Binder design review for an archaeal RidA family protein

The target was a RidA family protein from Archaea.

Target sequence: MVDKEIINPGTPVAGPYSPGVKVGNMIFVSGQGPKPGSDDIKDQTRTTFENIKTILDAAGAKMSDIVKVTVYLNDMGDFKKMNRAYQKFFKENGVEDGYPARTTVEVANLPVAIMKLEIDVIAMV

Starting minibinder: GGARWMAKTKEEGLRMLEWVAEHPEYYEKSPNNKEPSKDDVLVDSVSVKLDDKRTMFIYLYRNKKSGDYYFSIQVR

The two are predicted to dock like this:
């Protein structure tokens, strides 16, 4: 059977999910959205990754431990701007090559009206 | 996820509070209904009338043990 550890840095959780789950050396981070404060895709990308990093930090992991990223865009027209903010965030956190595997898709809806994206990640330590 | 409702500093938390209060229509369908613990201190709050029947209540708390700030969003 699988032993799992719930990773919760004290985040307000509004549903039946854990912020993060650690199983062995794998860490699964629930989909995160941006912090309030901006409707700009570059700002939203940055703060979404800040939220992911908060959960990784609580799990004892770093951005360099991410092996898979899934990006859910409200509008694929934001792809290039999202990429620029993505690259900047990884660079600022010590990752300039060896990026994680990634999927990017456009979705019909996101859970909060202002969200231009949601991101989940898998990390390994 | 819920991490979008956390802030690392009081200044960040207050800016987020102002934004949510100015844009209640973005958040009215996503209340987290977080109840404070005994270790949480209220930093600031705002209420915003959504319509004749409903009000959004936005609370910014600081947890005394972690030092982190977080929001409770309630619609009543």

All structures and changes in binding described here were computed, and none was checked by experiment.

Step 1 took the starting binder as the template, meaning the best design so far, and changed alanine 3 to leucine and valine 20 to alanine. Ala3, in a loop, rested against target Asn51, and Val20, in the first helix, against target Pro36. Computed binding fell sharply. The variant could not be placed reliably on the target, leaving open which edit was responsible.

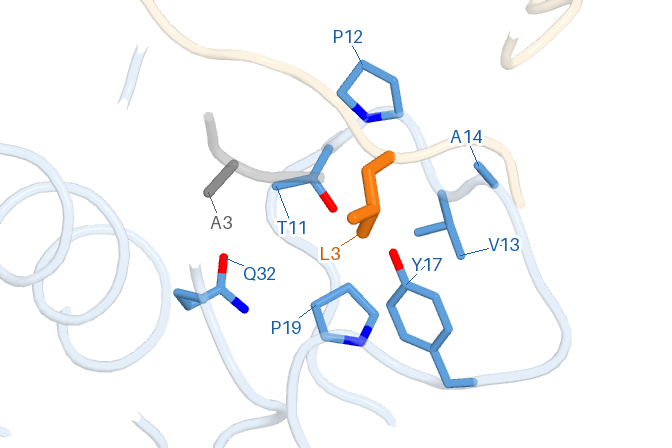
Alanine 3 to leucine, overlaid on the template pose near target Pro12, Tyr17 and Gln32, with the old side chain gray, the new one orange and target residues blue. Throughout, dashed lines are the polar contacts of just the one model drawn; the text goes by what most predictions agree on, which may be fewer bonds.

Step 2 changed tryptophan 5 to tyrosine, at a loop position touching target Pro12 and Pro36. The variant came out far behind in the prediction and had no dependable pose. The larger ring may have helped anchor this template by spanning both prolines.

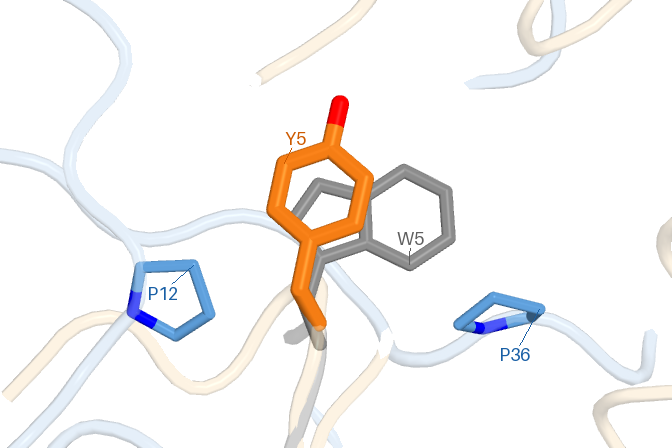
Tryptophan 5 to tyrosine, overlaid on the template pose beside target Pro12 and Pro36.

Step 3 combined three loop edits: arginine 4 to valine, methionine 6 to proline and lysine 34 to proline. Arg4 only grazed the target, and Lys34 touched target Pro12. Met6 lay against target Gly10 and Thr11, its backbone hydrogen-bonded to target Lys35. The set was predicted to impair binding, and its placement was uncertain. Proline restricts the backbone and lacks an amide hydrogen, so either loop may have been distorted.

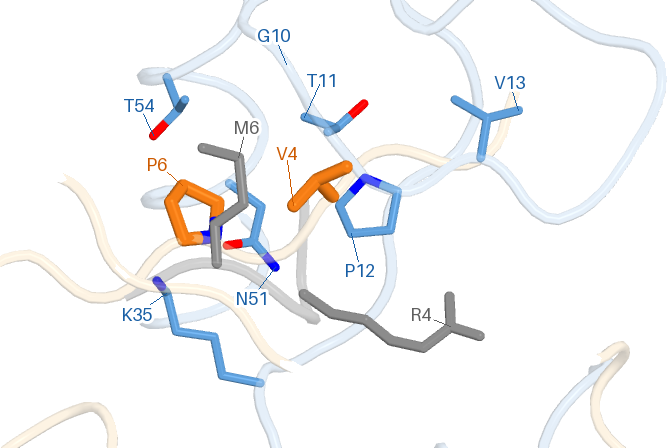
Arginine 4 to valine and methionine 6 to proline, overlaid on the template pose near target Gly10, Thr11 and Lys35.

Step 4 changed alanine 3 to isoleucine, tyrosine 27 to valine and serine 30 to threonine, all in loops. Ala3 met target Asn51, Tyr27 covered target Pro36, Val112 and Ile114, and Ser30 brushed target Pro111 and Val112. The variant underperformed badly in silico, with no convincing pose. Losing a ring that joined two hydrophobic target loops was one plausible cause.

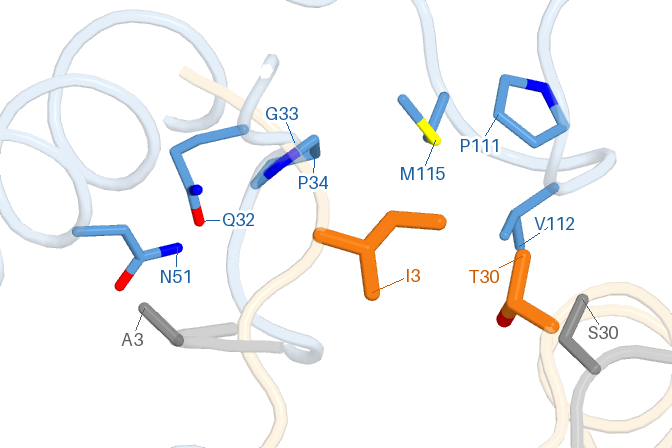
Alanine 3 to isoleucine and serine 30 to threonine, overlaid on the template pose near target Asn51, Pro111 and Val112.

Step 5 changed tryptophan 19 to glutamine in the first helix, where the indole lay across target Pro36, Gly37, Ser38 and Ile114. Computed binding dropped steeply. No trustworthy complex emerged, but a flexible polar side chain probably could not replace that broad surface.

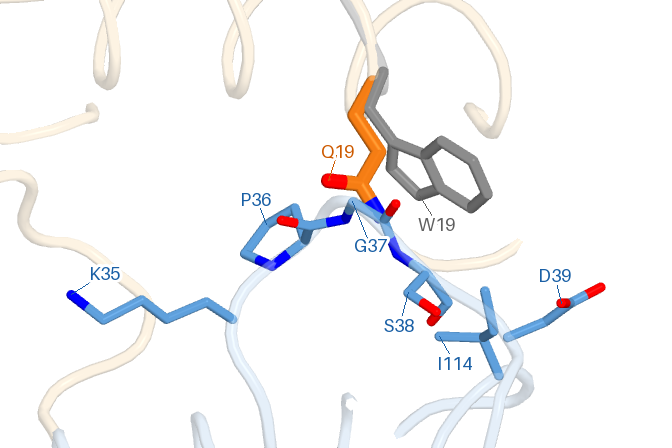
Tryptophan 19 to glutamine, overlaid on the template pose by target Pro36, Gly37, Ser38 and Ile114.

Step 6 paired arginine 4 to isoleucine with tryptophan 19 to histidine, replacing the loosely engaged arginine and the same indole. The pair came out behind in the prediction. Its contacts were uncertain, though histidine may have been too small and polar for the patch.

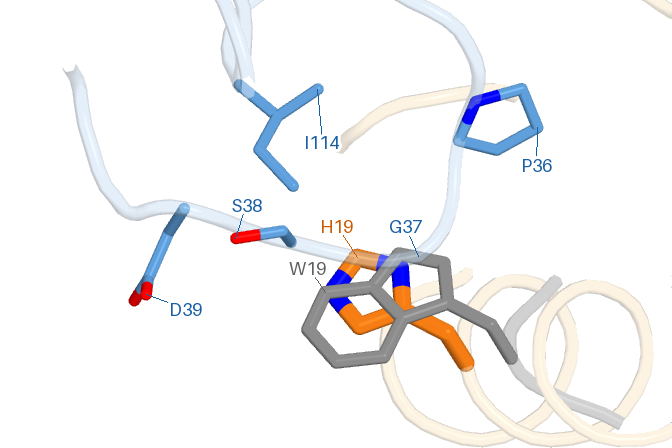
Tryptophan 19 to histidine beside target Pro36, Gly37, Ser38 and Ile114.

Step 7 changed tryptophan 5 to tyrosine, lysine 34 to leucine and aspartate 68 to leucine. Trp5 touched target Pro12 and Pro36, Lys34 shared that Pro12, and Asp68, on the third strand, scarcely reached target Pro9. The modelled interface improved greatly, and this variant became the template. Tyr5 kept only target Pro36, Leu34 covered target Pro12, Val13 and Ala14, and Leu68 met target Pro9 and Thr11. Binder Met6 lost its backbone hydrogen bond but reached target Thr54. Since Tyr5 alone had fared poorly, the leucines probably compensated by replacing charges with hydrophobic surface along this largely nonpolar loop, although their shares were not separated.

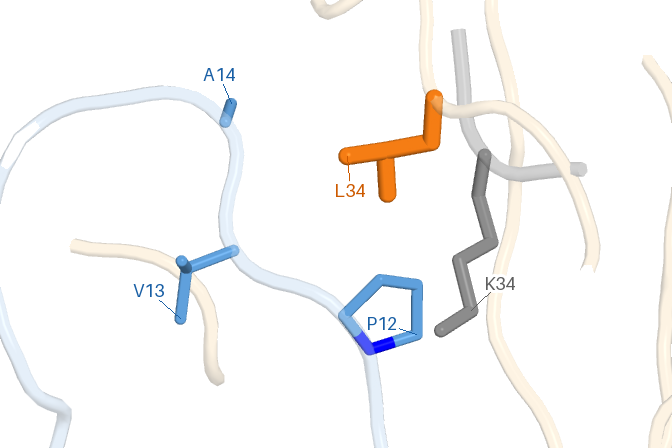
Lysine 34 to leucine beside target Pro12, Val13 and Ala14.

Step 8 changed alanine 3 to glutamine, at a position now without a lasting target contact. Computed binding was essentially unchanged, and the template stayed. Gln3 merely skimmed target Pro111 and Val112, apparently adding little.

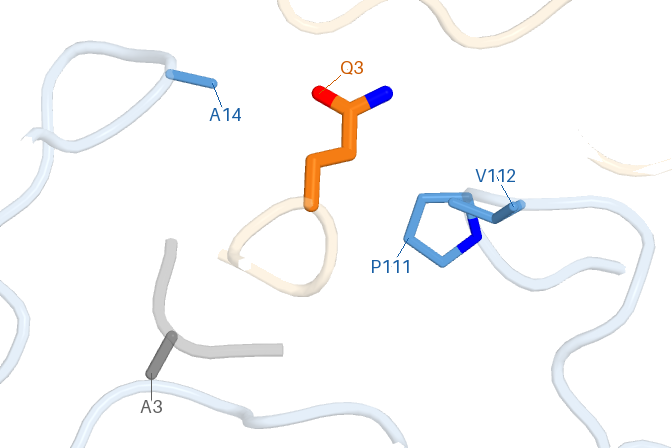
Alanine 3 to glutamine near target Ala14, Pro111 and Val112, with the template overlaid on the new pose.

Step 9 changed arginine 4 to valine alone. The arginine made only glancing contact with target Gln32, Pro34 and Asn51. The edit was predicted to improve binding and was carried forward. Val4 settled against target Thr11 and Ala14, while binder Lys8, Glu12 and Asn63 gained contacts with target Thr54, Lys35 and Gly10, respectively. A compact hydrophobic residue probably seated the loop better. In step 3, the prolines or the different template may have masked this benefit.

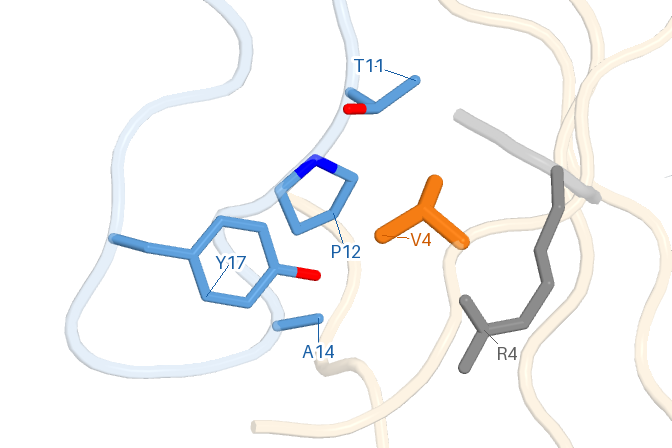
Arginine 4 to valine near target Thr11 and Ala14, with the earlier binder overlaid on the new pose.

Step 10 changed valine 4 to alanine, tyrosine 26 to glutamate and tyrosine 27 to tryptophan. Val4 touched target Thr11 and Ala14, both loop tyrosines touched target Ile114, and Tyr27 also reached target Pro36 and Val112. The modelled interface deteriorated severely. Ala4 lost the valine's contacts, Trp27 missed target Val112, and binder Trp19 came off target Ile114, which now had Glu26 against it. Thinner hydrophobic packing at several sites was the likely cost.

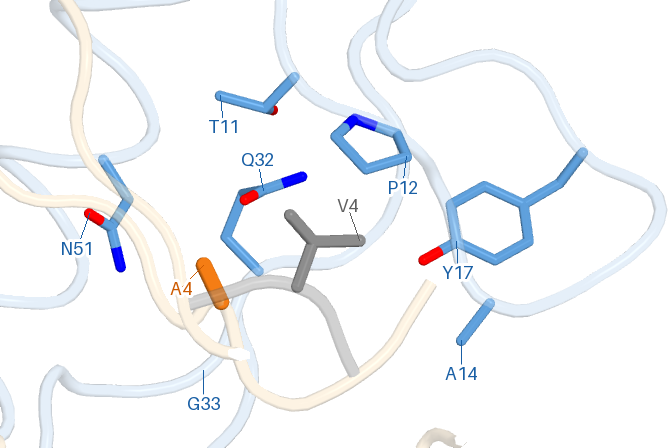
Valine 4 to alanine near target Thr11, Ala14 and Gln32.

Step 11 changed glycine 1 to glutamate, glycine 2 to serine and valine 20 to isoleucine. Gly1 brushed target Ala14 and Tyr17, the Gly2 backbone hydrogen-bonded to both, and Val20 touched target Pro36. The prediction was about level, so the template was retained. Glu1 lay against target Tyr17 and bonded through its backbone to target Gly31 and Glu118. Ser2 traded the glycine's bonds for contact with target Met115, and Ile20 stayed on target Pro36. Gains and losses may have cancelled.

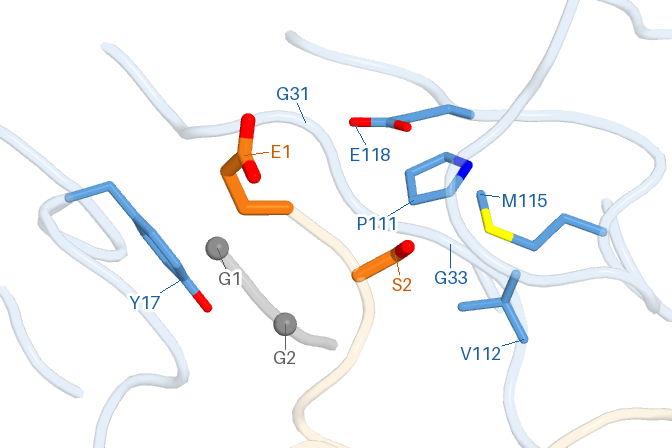
Glycine 1 to glutamate and glycine 2 to serine near target Tyr17, Met115 and Glu118, with the template overlaid on the new pose.

Step 12 changed methionine 16 to lysine, where the first helix pressed against target Lys35 and Pro36. Computed binding went down sharply, leaving no reliable pose. A positive charge was probably unwelcome beside the target's lysine and nonpolar proline.

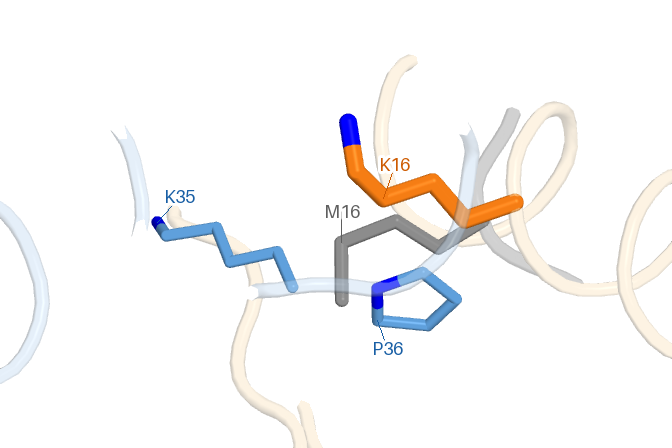
Methionine 16 to lysine beside target Lys35 and Pro36.

Step 13 changed leucine 34 to valine and tyrosine 70 to tryptophan. Leu34 touched target Pro12 and Ala14, and Tyr70, on the third strand, touched target Thr11 and Pro12. The variant outperformed the template in silico and replaced it. Both new residues kept the same partners, while binder Val4 lost target Thr11 and binder Asn63 lost target Gly10. The contacts did not explain the gain, though a closer fit around target Pro12 was possible.

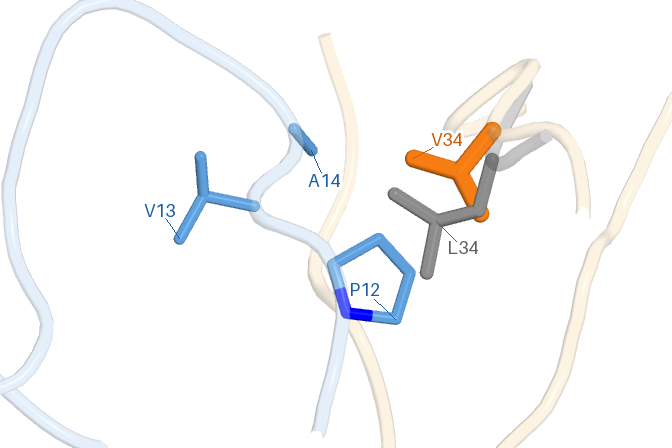
Leucine 34 to valine beside target Pro12, Val13 and Ala14.

Step 14 changed tyrosine 5 to tryptophan, methionine 16 to histidine and tryptophan 70 to tyrosine. Tyr5 touched target Pro36, Met16 target Lys35 and Pro36, and Trp70 target Thr11 and Pro12. This set was predicted to impair binding greatly. Trp5 and His16 added hydrogen bonds to the target backbone, and Tyr70 kept both partners. However, binder Lys8 lost target Thr54 and its salt bridge to target Asp57, and binder Glu12 no longer lay against target Lys35. The new bonds may have come at the expense of the wider fit.

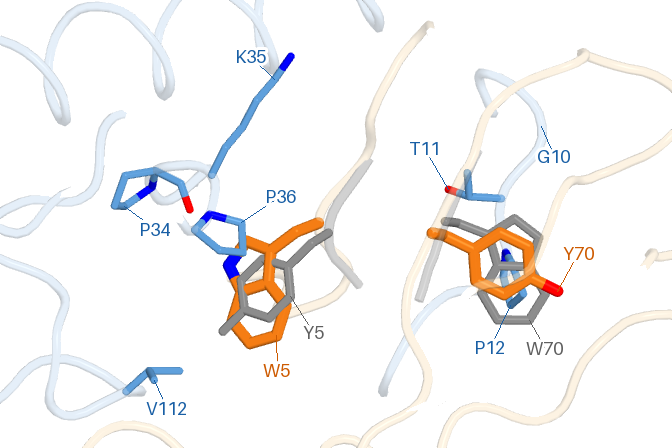
Tyrosine 5 to tryptophan and tryptophan 70 to tyrosine near target Thr11, Pro12, Pro34 and Pro36.

Step 15 changed tyrosine 5 to phenylalanine, methionine 6 to phenylalanine and tyrosine 26 to glutamate. Tyr5 met target Pro36, Met6 target Thr11, Asn51 and Thr54, and Tyr26 target Ile114. The prediction put the variant far behind. Those contacts persisted, and Glu26 added a hydrogen bond to the backbone of target Ile114, while binder Leu68 lost target Thr54. This explained little, but as in step 10, a charge against isoleucine was a possible liability.

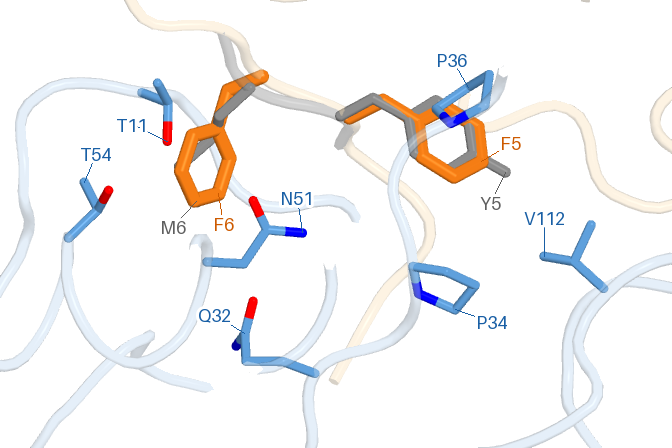
Methionine 6 to phenylalanine and tyrosine 5 to phenylalanine near target Thr11, Pro36, Asn51 and Thr54.

Step 16 changed methionine 16 to asparagine, tryptophan 19 to tyrosine and valine 34 to proline. Met16 and Trp19 together covered target Lys35 through Ser38 and Ile114, while Val34 touched target Pro12 and Ala14. The modelled interface deteriorated greatly. The new residues lost target Lys35, Ser38 and Ala14, respectively, and contacts shifted elsewhere. Reduced coverage of both target loops probably outweighed what was gained.

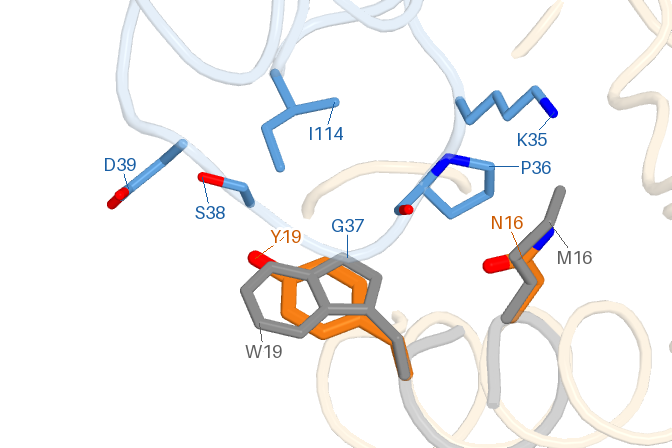
Tryptophan 19 to tyrosine and methionine 16 to asparagine near target Lys35, Pro36, Ser38 and Ile114.

The best design was that of step 13, far ahead of the start in the prediction. Its net edits were arginine 4 to valine, tryptophan 5 to tyrosine, lysine 34 to valine, aspartate 68 to leucine and tyrosine 70 to tryptophan.

Final sequence: GGAVYMAKTKEEGLRMLEWVAEHPEYYEKSPNNVEPSKDDVLVDSVSVKLDDKRTMFIYLYRNKKSGLYWFSIQVR

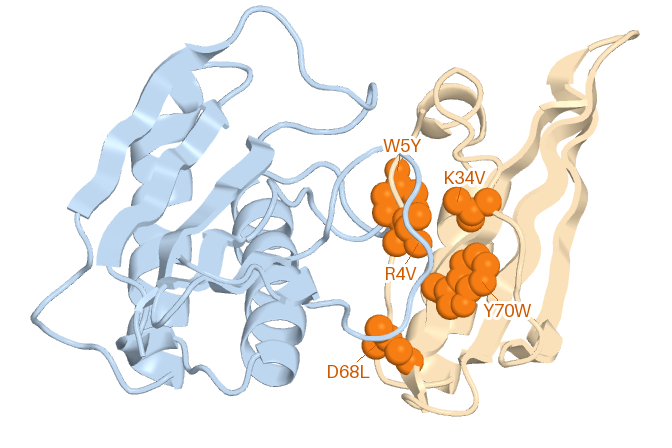
The final complex, with the target pale blue, the binder pale orange and side chains that differ from the start as orange spheres.

The predictions favored hydrophobic coverage of two target patches. Around target Pro36 and Ile114, they preferred binder Met16 and the broad ring of Trp19, both supported by single edits, alongside an aliphatic residue at 20 and tyrosines at 26 and 27. Along target Pro9 to Ala14, they favored compact nonpolar side chains at binder positions 4 and 34, leucine at 68 and tryptophan at 70, although only Val4 was tested alone. Binder Tyr5 was favored only once positions 34 and 68 were hydrophobic. At the edges, binder Met6 lay against the target helix, and binder Lys8 and Glu12 formed modelled salt bridges with target Asp57 and Lys35. The predictions argued against lysine at binder position 16 and smaller or polar residues at 19, and, less certainly because the edits came in groups, against glutamate at 26, replacing Tyr27, and proline at 6 or 34.